The surface this binder covers on its target, an Activator of Hsp90 ATPase homologue 1/2-like C-terminal domain-containing protein from Rheinheimera, is made of a helix, neighbouring strands and their loops. The binder is a 68-residue minibinder. All structures here are models, and computation, not experiment, decides whether a swap strengthens binding, weakens it or leaves it alone.

Target sequence: MPHQTILLEVSHCFEFDAGIVFDCWLDEHRAGRWMFATPTGKLQQIDIDARVGGRYKMIEHRNGVDVLHTGEYHLIDRPQQLLFSFSTESDSPEPDLVRILITPMPFGCELTLRHQMSAQWQPHQQKIVEGWTNVLVGLSAELNRSGGANSLD

Starting binder sequence: MEELEYETEARFEGKEWRLIIFDDRVELYIGENRTVYPNLGEALRKIKREDPELSRVIMYALKPYLMF

Modelled complex:
């Protein structure tokens, strides 16, 4: 039987250089403010080992639960492409794949996010697309607050 | 007015279960039995105490909600 997956896609335009937008995904000191930050959640832990084969781990406490996001970086091609595995479980045998593609534009860039996951989640496709859209809107808000400064340099 | 945030259901060990997350509570249905919890954390802790395997199944089904 063929492997059954779905591919979800969202895009967002930024008024910042592609390299600045790309770096926000790997910046340990910044990511906790936007990436999976919710209005009522409290960041508990963030660790990013920004190299191919490195792992990331983010824990935010919300709705009485410690919510985990974790995975491994498979490709880091600054500033055009980032590929990483993605799971809300620490020991997922088949984590999702998330790909970030960034294309330069005259006044910034366009980020396209592609999320590959099991087809069993198709009934929740709209909620997942909305969630990623909110994450990317949050990235715009973070960039507007900080002006795009790279906190690592 | 309450708002529905997430709903999921499945079959586990021959019984159908359904979990509903509202902005002010969580409801679990197992067959015709309804249990109400004040939040998701309390629901998961109590379910894990009573039926650890169902807790794992429910945690997996919560993925779209937990992602964001």
């Amino acid at each position: 039987m063929p492997h059954q997956t779905i591919l979800l896609e969202v895009s967002h335009c930024f008024e910042f250089d592609a390299g600045i937008v790309f770096d926000c995904w790997l910046d340990e000191h910044r990511a906790g403010r936007w990436m999976f930050a919710t209005p009522t959640g409290k960041l508990q832990q963030i660790d990013i080992d920004a190299r191919v084969g490195g792992r990331y781990k983010m824990i935010e406490h919300r709705n009485g639960v410690d919510v985990l996001h974790t995975g491994e970086y498979h490709l880091i091609d600054r500033p055009q492409q980032l590929l990483f595995s993605f799971s809300t479980e620490s020991d997922s045998p088949e984590p999702d794949l998330v790909r970030i593609l960034i294309t330069p534009m005259p006044f910034g860039c366009e980020l396209t996010l592609r999320h590959q996951m099991s087809a069993q989640w198709q009934p929740h496709q709209q909620k997942i697309v909305e969630g990623w859209t909110n994450v990317l809107v949050g990235l715009s808000a973070e960039l507007n607050r900080s002006g795009g400064a790279n906190s690592l340099d | 007015m309450e708002e529905l945030e997430y709903e999921t259901e499945a079959r586990f060990e021959g019984k159908e279960w359904r979990l509903i997350i509202f902005d002010d509570r969580v409801e679990l249905y197992i067959g015709e039995n309804r249990t109400v919890y004040p939040n998701l954390g309390e629901a998961l802790r109590k379910i894990k105490r009573e039926d650890p395997e169902l807790s794992r199944v429910i945690m997996y089904a919560l993925k779209p909600y937990l992602m964001f």

At the start, the binder's second helix and tail lie along the target helix, from Gln120 to Val135, and reach adjacent strands. The binder's first helix meets the target loop around Asn63.

## Variant 1: positions 61 and 64

With tyrosine in place of the binder's Ala61 and threonine in place of Pro64, computed binding is about the same. Position 61 only grazes the target with either side chain. Proline packs against target Trp121 and His124, whereas threonine sits against Lys127 and Ile128. Binder Glu5 and Phe22 gain hydrogen bonds while Tyr6 and Tyr60 lose contacts, so the changes may cancel. The starting design stays.

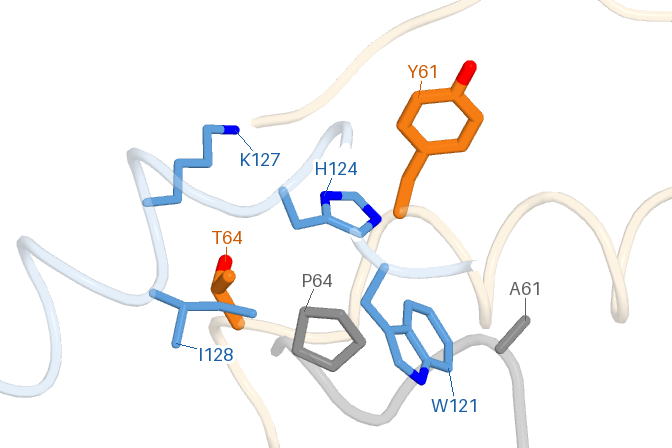
Threonine at 64 and tyrosine at 61 near target Trp121, His124, Lys127 and Ile128, with old side chains gray, new ones orange and target residues blue. Here and below, any dashes link polar atoms that lie close in one sampled model; the text counts only contacts that most of the models share.

## Variant 2: position 66

Glutamine in place of binder Leu66 is predicted to leave binding essentially unchanged, and is not kept. Like leucine, it packs against target Val67, and it also reaches Thr88. Its backbone hydrogen-bonds to target His69 instead of Arg62, which binder Tyr65 picks up. This site appears to accept a polar side chain.

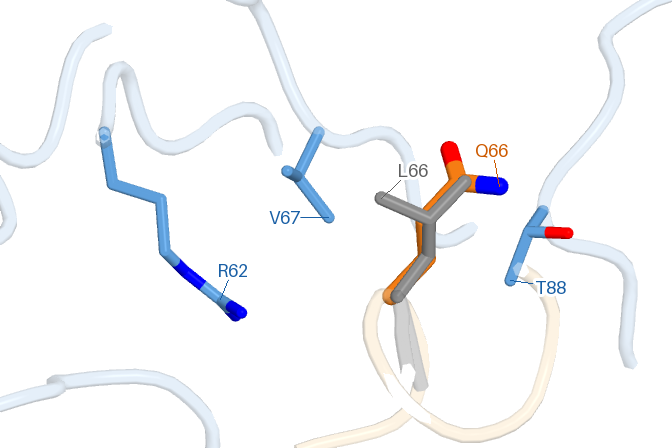
Glutamine in place of Leu66, beside target Arg62, Val67 and Thr88.

## Variant 3: positions 65 and 68

Arginine in place of binder Tyr65, together with tyrosine in place of Phe68, is predicted to impair binding severely. Originally Tyr65 hydrogen-bonds to target Asn63, and Phe68 nestles among Ile128, Gly131, Trp132 and Val135. The variant cannot be placed reliably, so its contacts are unknown. A hydroxyl in that nonpolar pocket could be costly, as could added positive charge near target Arg62.

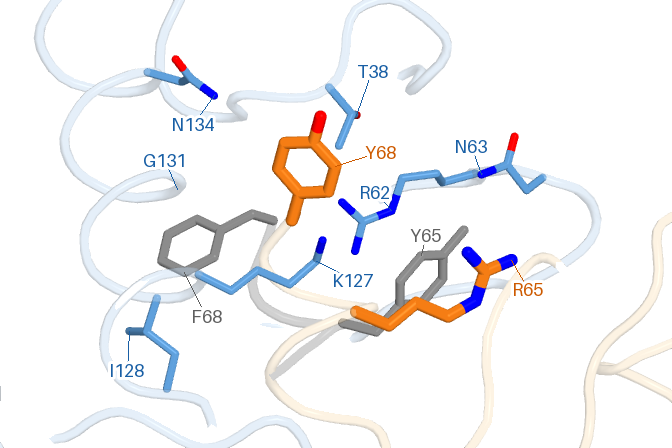
Arginine at 65 and tyrosine at 68, with target residues including Arg62, Asn63, Ile128 and Gly131.

## Variant 4: positions 45 and 68

Computed binding goes down sharply with lysine in place of binder Arg45 and glutamate in place of Phe68. No trustworthy model of the complex emerges. Arg45 only brushes target Gly64, and lysine preserves its charge. The likelier cause, though untested alone, is putting a carboxylate where an aromatic ring fills a greasy pocket.

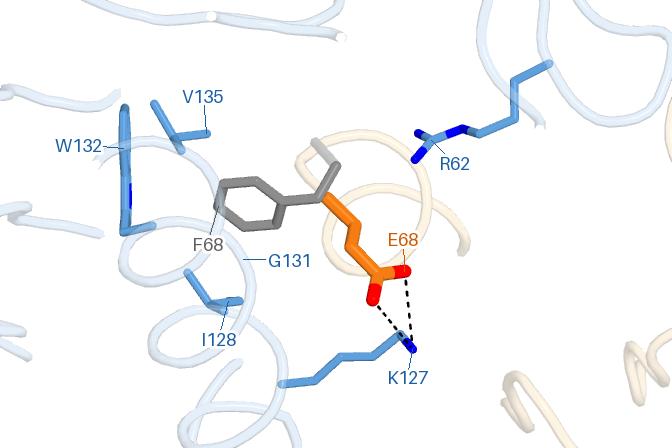
Glutamate in place of Phe68, with target Arg62, Ile128, Gly131, Trp132 and Val135.

## Variant 5: position 65

Methionine in place of binder Tyr65 underperforms in silico. It cannot supply tyrosine's hydrogen bond to target Asn63 and leans on Lys127 instead. Binder Leu40 also loses its backbone hydrogen bonds and packing with Asn63. New packing by binder Leu44 and Tyr60 apparently cannot make up for the looser hold on this loop.

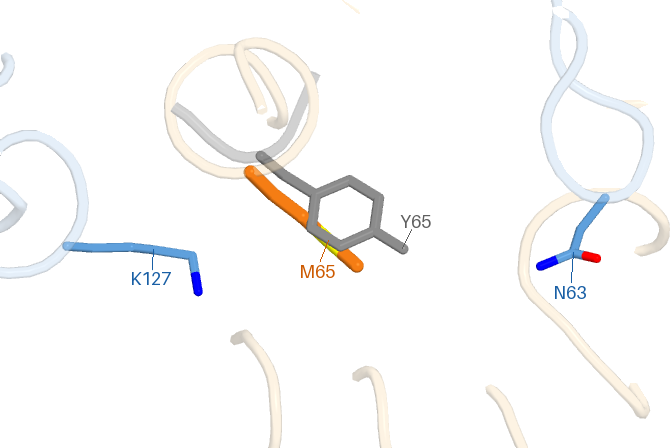
Methionine in place of Tyr65, near target Asn63 and Lys127.

## Variant 6: positions 66 and 68

Putting tyrosine in place of binder Leu66 and threonine in place of Phe68 is predicted to destabilize the complex. Tyrosine packs against target Val67 and Thr88, much as the tolerated glutamine does. Threonine only skims target Arg62 and Gly131, leaving the phenylalanine's pocket largely empty, and binder Met67 loses its backbone bond to His69. The lost nonpolar packing is the more plausible explanation.

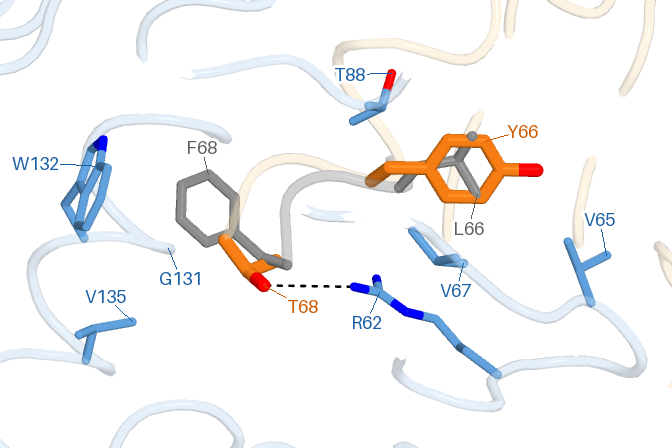
Tyrosine at 66 and threonine at 68, with target Arg62, Val67, Thr88, Gly131, Trp132 and Val135.

## Variant 7: position 45

Tyrosine in place of binder Arg45 makes little difference to computed binding. Arginine's faint touch on target Gly64 disappears, as does binder Met67's packing on Ile128. Position 45 seems to contribute little, which supports suspecting the glutamate in variant 4. The starting design remains the best so far.

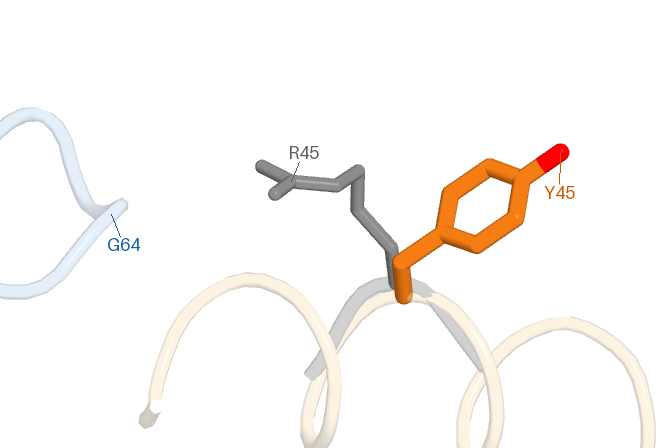
Tyrosine in place of Arg45, near target Gly64.

## Variant 8: positions 5 and 60

The variant with lysine in place of binder Glu5 and methionine in place of Tyr60 underperforms in silico. Methionine keeps the packing on target Trp121 but gives up tyrosine's contacts with Gln120. Lysine hardly reaches target Thr40, and the backbone bond to Lys127 passes from position 5 to binder Glu7. Binder Lys63 also loses its salt bridge to target Asp96. Either swap could be responsible.

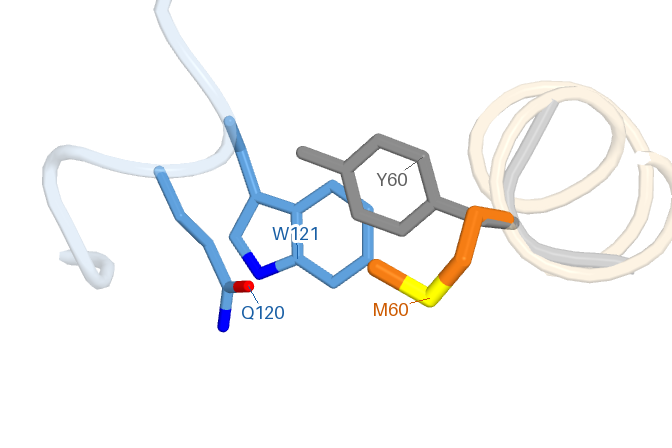
Methionine in place of Tyr60 beside target Gln120 and Trp121, with the old binder laid onto the new pose.

## Variant 9: positions 67 and 68

Aspartate in place of binder Met67, combined with tyrosine in place of Phe68, is predicted to destabilize the complex greatly. The modelling finds no dependable binding arrangement. Methionine normally lies against target Phe86 and Ile128, where a short, charged side chain would probably shed water without finding a partner. The tyrosine, shared with variant 3, may also contribute.

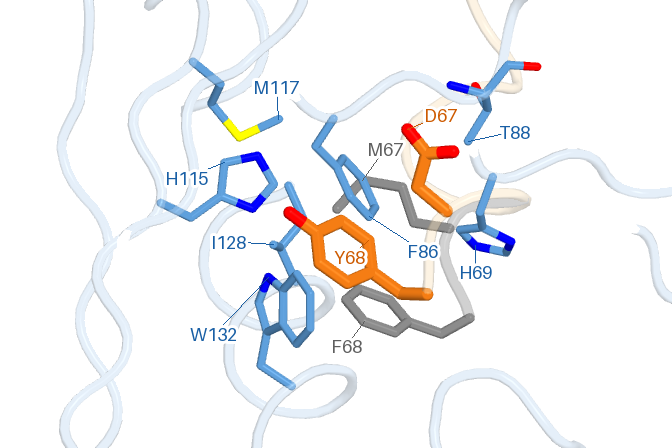
Aspartate at 67 and tyrosine at 68, laid onto the earlier pose, with target His69, Phe86, His115, Ile128 and Trp132.

## Variant 10: position 62

Isoleucine in place of binder Leu62 is predicted to improve binding, and this becomes the best design so far. Neither side chain keeps contact with the target, so the effect is presumably indirect, perhaps through the seating of the second helix. Binder Glu5 gains hydrogen bonds to target Thr40 and Asn63, and Glu7 gains a backbone bond to Lys127. Meanwhile, binder Tyr6 leaves target His124, Tyr60 loses its bond to Gln120, and Lys63 its salt bridge to Asp96.

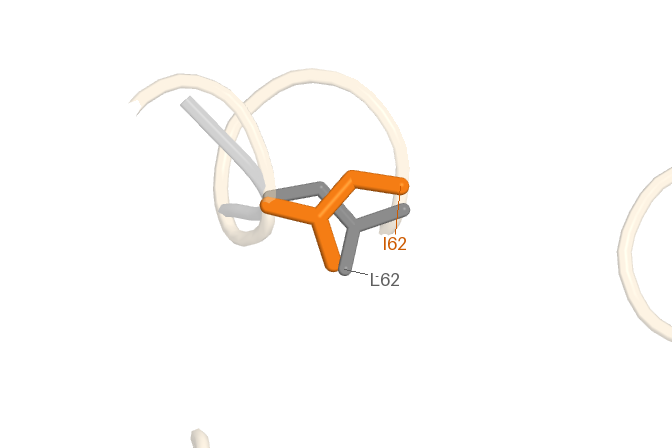
Isoleucine in place of Leu62, with the old binder laid onto the new pose and no target residue close enough to draw.

## Variant 11: positions 39 and 40

With methionine in place of both Asn39 and Leu40 of the binder, computed binding goes down relative to the Ile62 design. Position 39 still touches target Asn63 but leaves Gly64. Position 40 keeps its packing on target Val65 but loses both packing and backbone hydrogen bonds with Asn63. As in variant 5, weaker predicted binding accompanies a poorer grip on this loop.

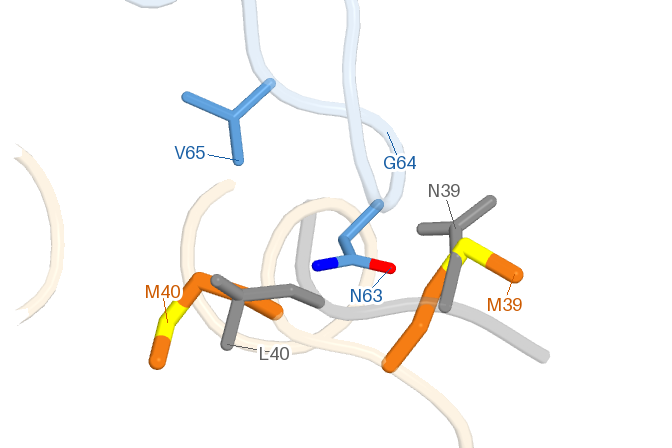
Methionines at 39 and 40, beside target Asn63, Gly64 and Val65.

## Variant 12: positions 40 and 61

A variant carrying alanine in place of binder Leu40 and tryptophan in place of Ala61 underperforms by a wide margin in silico. Position 40 loses its hold on target Asn63 and Val65, backbone bonds included, which suggests that leucine's bulk helps position the main chain. Tryptophan only grazes target His124, as alanine does, although its size could have an indirect cost.

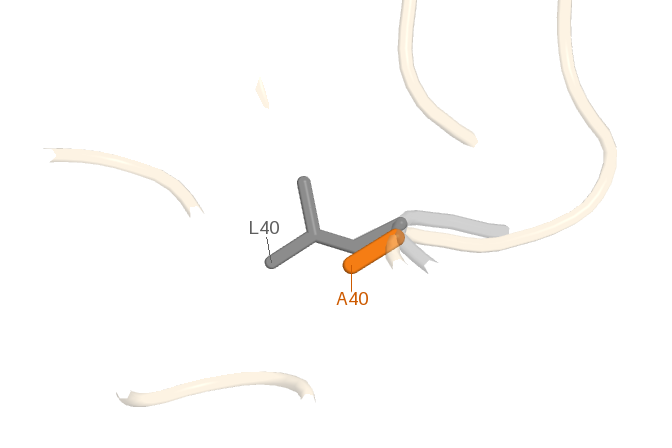
Alanine in place of Leu40, with the old binder laid onto the new pose and no target residue near enough to draw.

## Variant 13: positions 10 and 61

With glycine in place of both Ala10 and Ala61, the binder outperforms the Ile62 design in silico. Position 10 stays clear of the target and position 61 still just brushes target His124, so the contacts do not explain the gain, and neither swap can be credited alone. Both glycines join Ile62 in the best design so far.

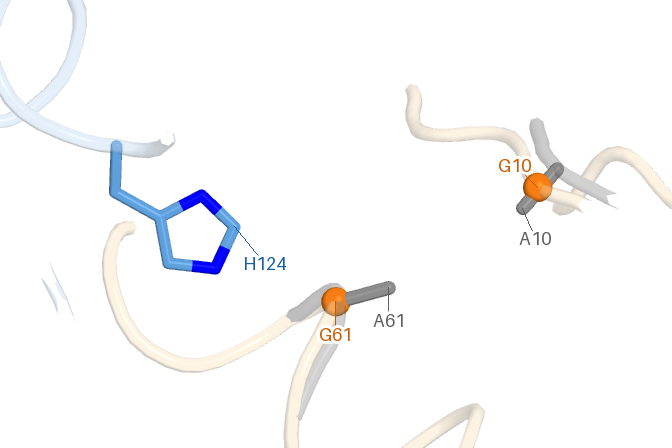
Glycines in place of Ala10 and Ala61, with target His124.

## Variant 14: position 64

Tyrosine in place of binder Pro64 is predicted to impair binding heavily. Proline rests against target His124 and Lys127, while tyrosine hydrogen-bonds to Asp96 and packs against Met117, Trp121 and Ile128. The binder shifts, with its Glu5 losing target Asn63 and its Tyr6 losing Lys127. Since the smaller threonine is tolerated in variant 1, the ring probably wins its contacts by displacing the rest of the interface.

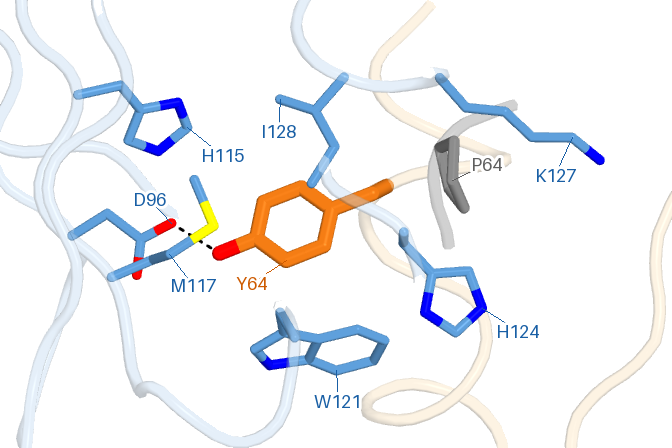
Tyrosine in place of Pro64, among target Asp96, Met117, Trp121, His124, Lys127 and Ile128.

## Variant 15: positions 6 and 63

Computed binding goes down when the binder has leucine in place of both Tyr6 and Lys63. Packing survives, with position 6 against target Lys127 and position 63 against Trp121 and now His124. What disappears is hydrogen bonding, from tyrosine to Lys127 and from lysine to target Thr88. Purely nonpolar side chains seem a poor substitute at one or both sites.

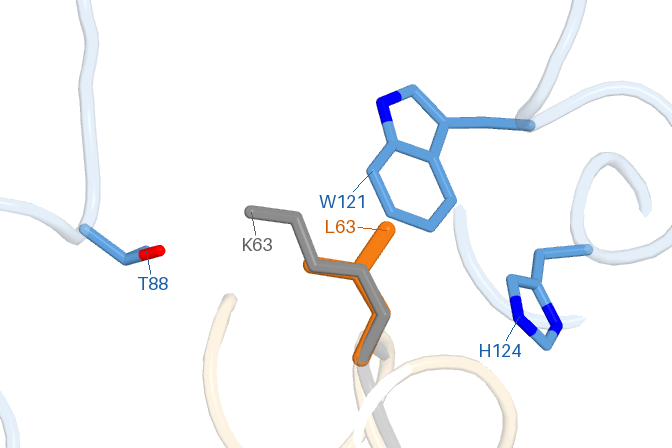
Leucine in place of Lys63, near target Thr88, Trp121 and His124.

## Variant 16: positions 6 and 21

Histidine in place of binder Tyr6, along with leucine in place of Ile21, is predicted to destabilize the complex. The shorter histidine packs against target Lys127 without forming tyrosine's hydrogen bond. Position 21 stays at the fringe of target Asn63, but neighbouring binder Phe22 loses its backbone bond to that residue. Either loss could matter.

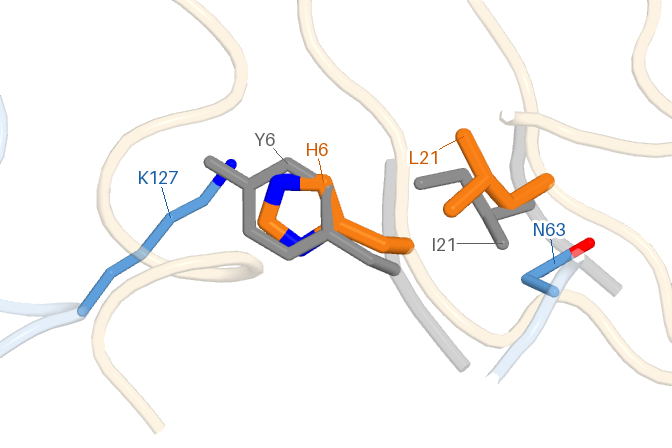
Histidine at 6 and leucine at 21, with target Asn63 and Lys127.

## Variant 17: position 60

Arginine in place of binder Tyr60 underperforms in silico. The backbone bond to target His124 survives, but tyrosine's packing against Trp121 and His124 is gone, along with its hydrogen bond to the Gln120 backbone. Binder Tyr6 also loses its bond to target Lys127. A flat ring probably suits this aromatic patch better than a flexible chain, which would fit the methionine of variant 8 as well.

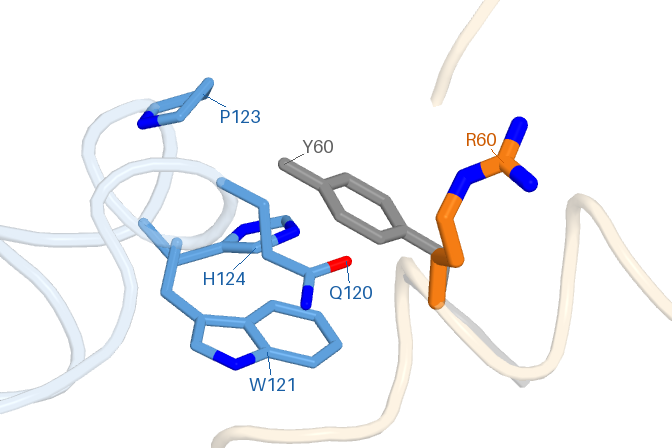
Arginine in place of Tyr60, by target Gln120, Trp121, Pro123 and His124.

## Variant 18: position 7

Computed binding holds roughly steady with alanine in place of binder Glu7, and the swap is not kept. This position hydrogen-bonds to target Lys127 through its backbone, which alanine does too, so the acidic side chain appears dispensable.

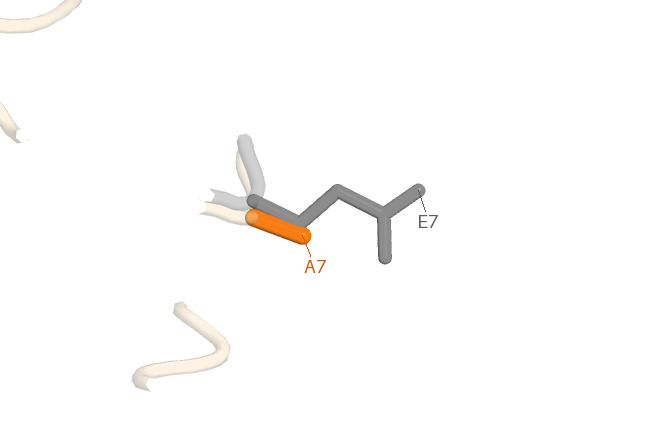
Alanine in place of Glu7, with no target residue close enough to draw.

## The final design

The best design overall is variant 13, which carries Gly10, Gly61 and Ile62. It far outperforms the starting binder in silico, and its interface is predicted with confidence.

Final binder sequence: MEELEYETEGRFEGKEWRLIIFDDRVELYIGENRTVYPNLGEALRKIKREDPELSRVIMYGIKPYLMF

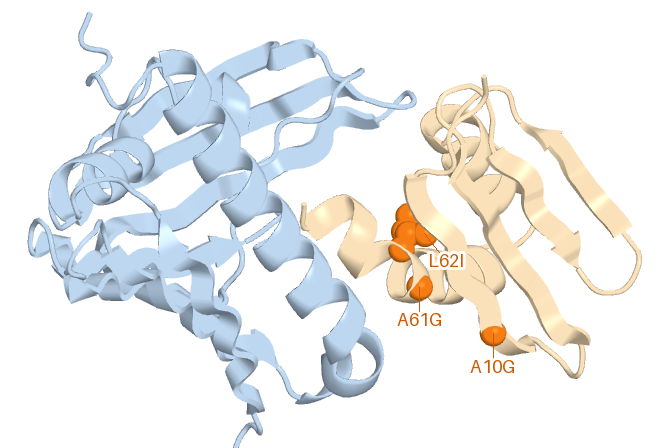
The final complex, with the target pale blue, the binder pale orange and side chains that differ from the start as orange spheres.

## What this target wants

The predictions favor a nonpolar tail, with binder Phe68 among target Phe36, Ile128, Gly131, Trp132 and Val135, and binder Met67 against Phe86, His115 and Ile128. Polar or charged replacements here always accompany weaker computed binding, although each comes with a second swap.

Along the target helix, the models favor an aromatic ring at binder position 60 for Trp121 and His124, and a compact residue at 64. Side chains that both pack and hydrogen-bond appear preferable at 6 and 63, as tyrosine and lysine do with target Lys127 and Thr88. At the target's Asn63 loop, the predictions favor leucine at binder position 40 and tyrosine at 65, which seem to support a set of backbone hydrogen bonds.

Binder positions 7, 45 and 66 tolerate the single swaps tried. The predicted gains come from small changes at positions with little or no target contact: isoleucine at 62 and the glycine pair at 10 and 61. The changes to avoid, by these predictions, are charging or emptying the tail's pocket, loosening the Asn63 loop, and adding bulk that shifts the whole binder.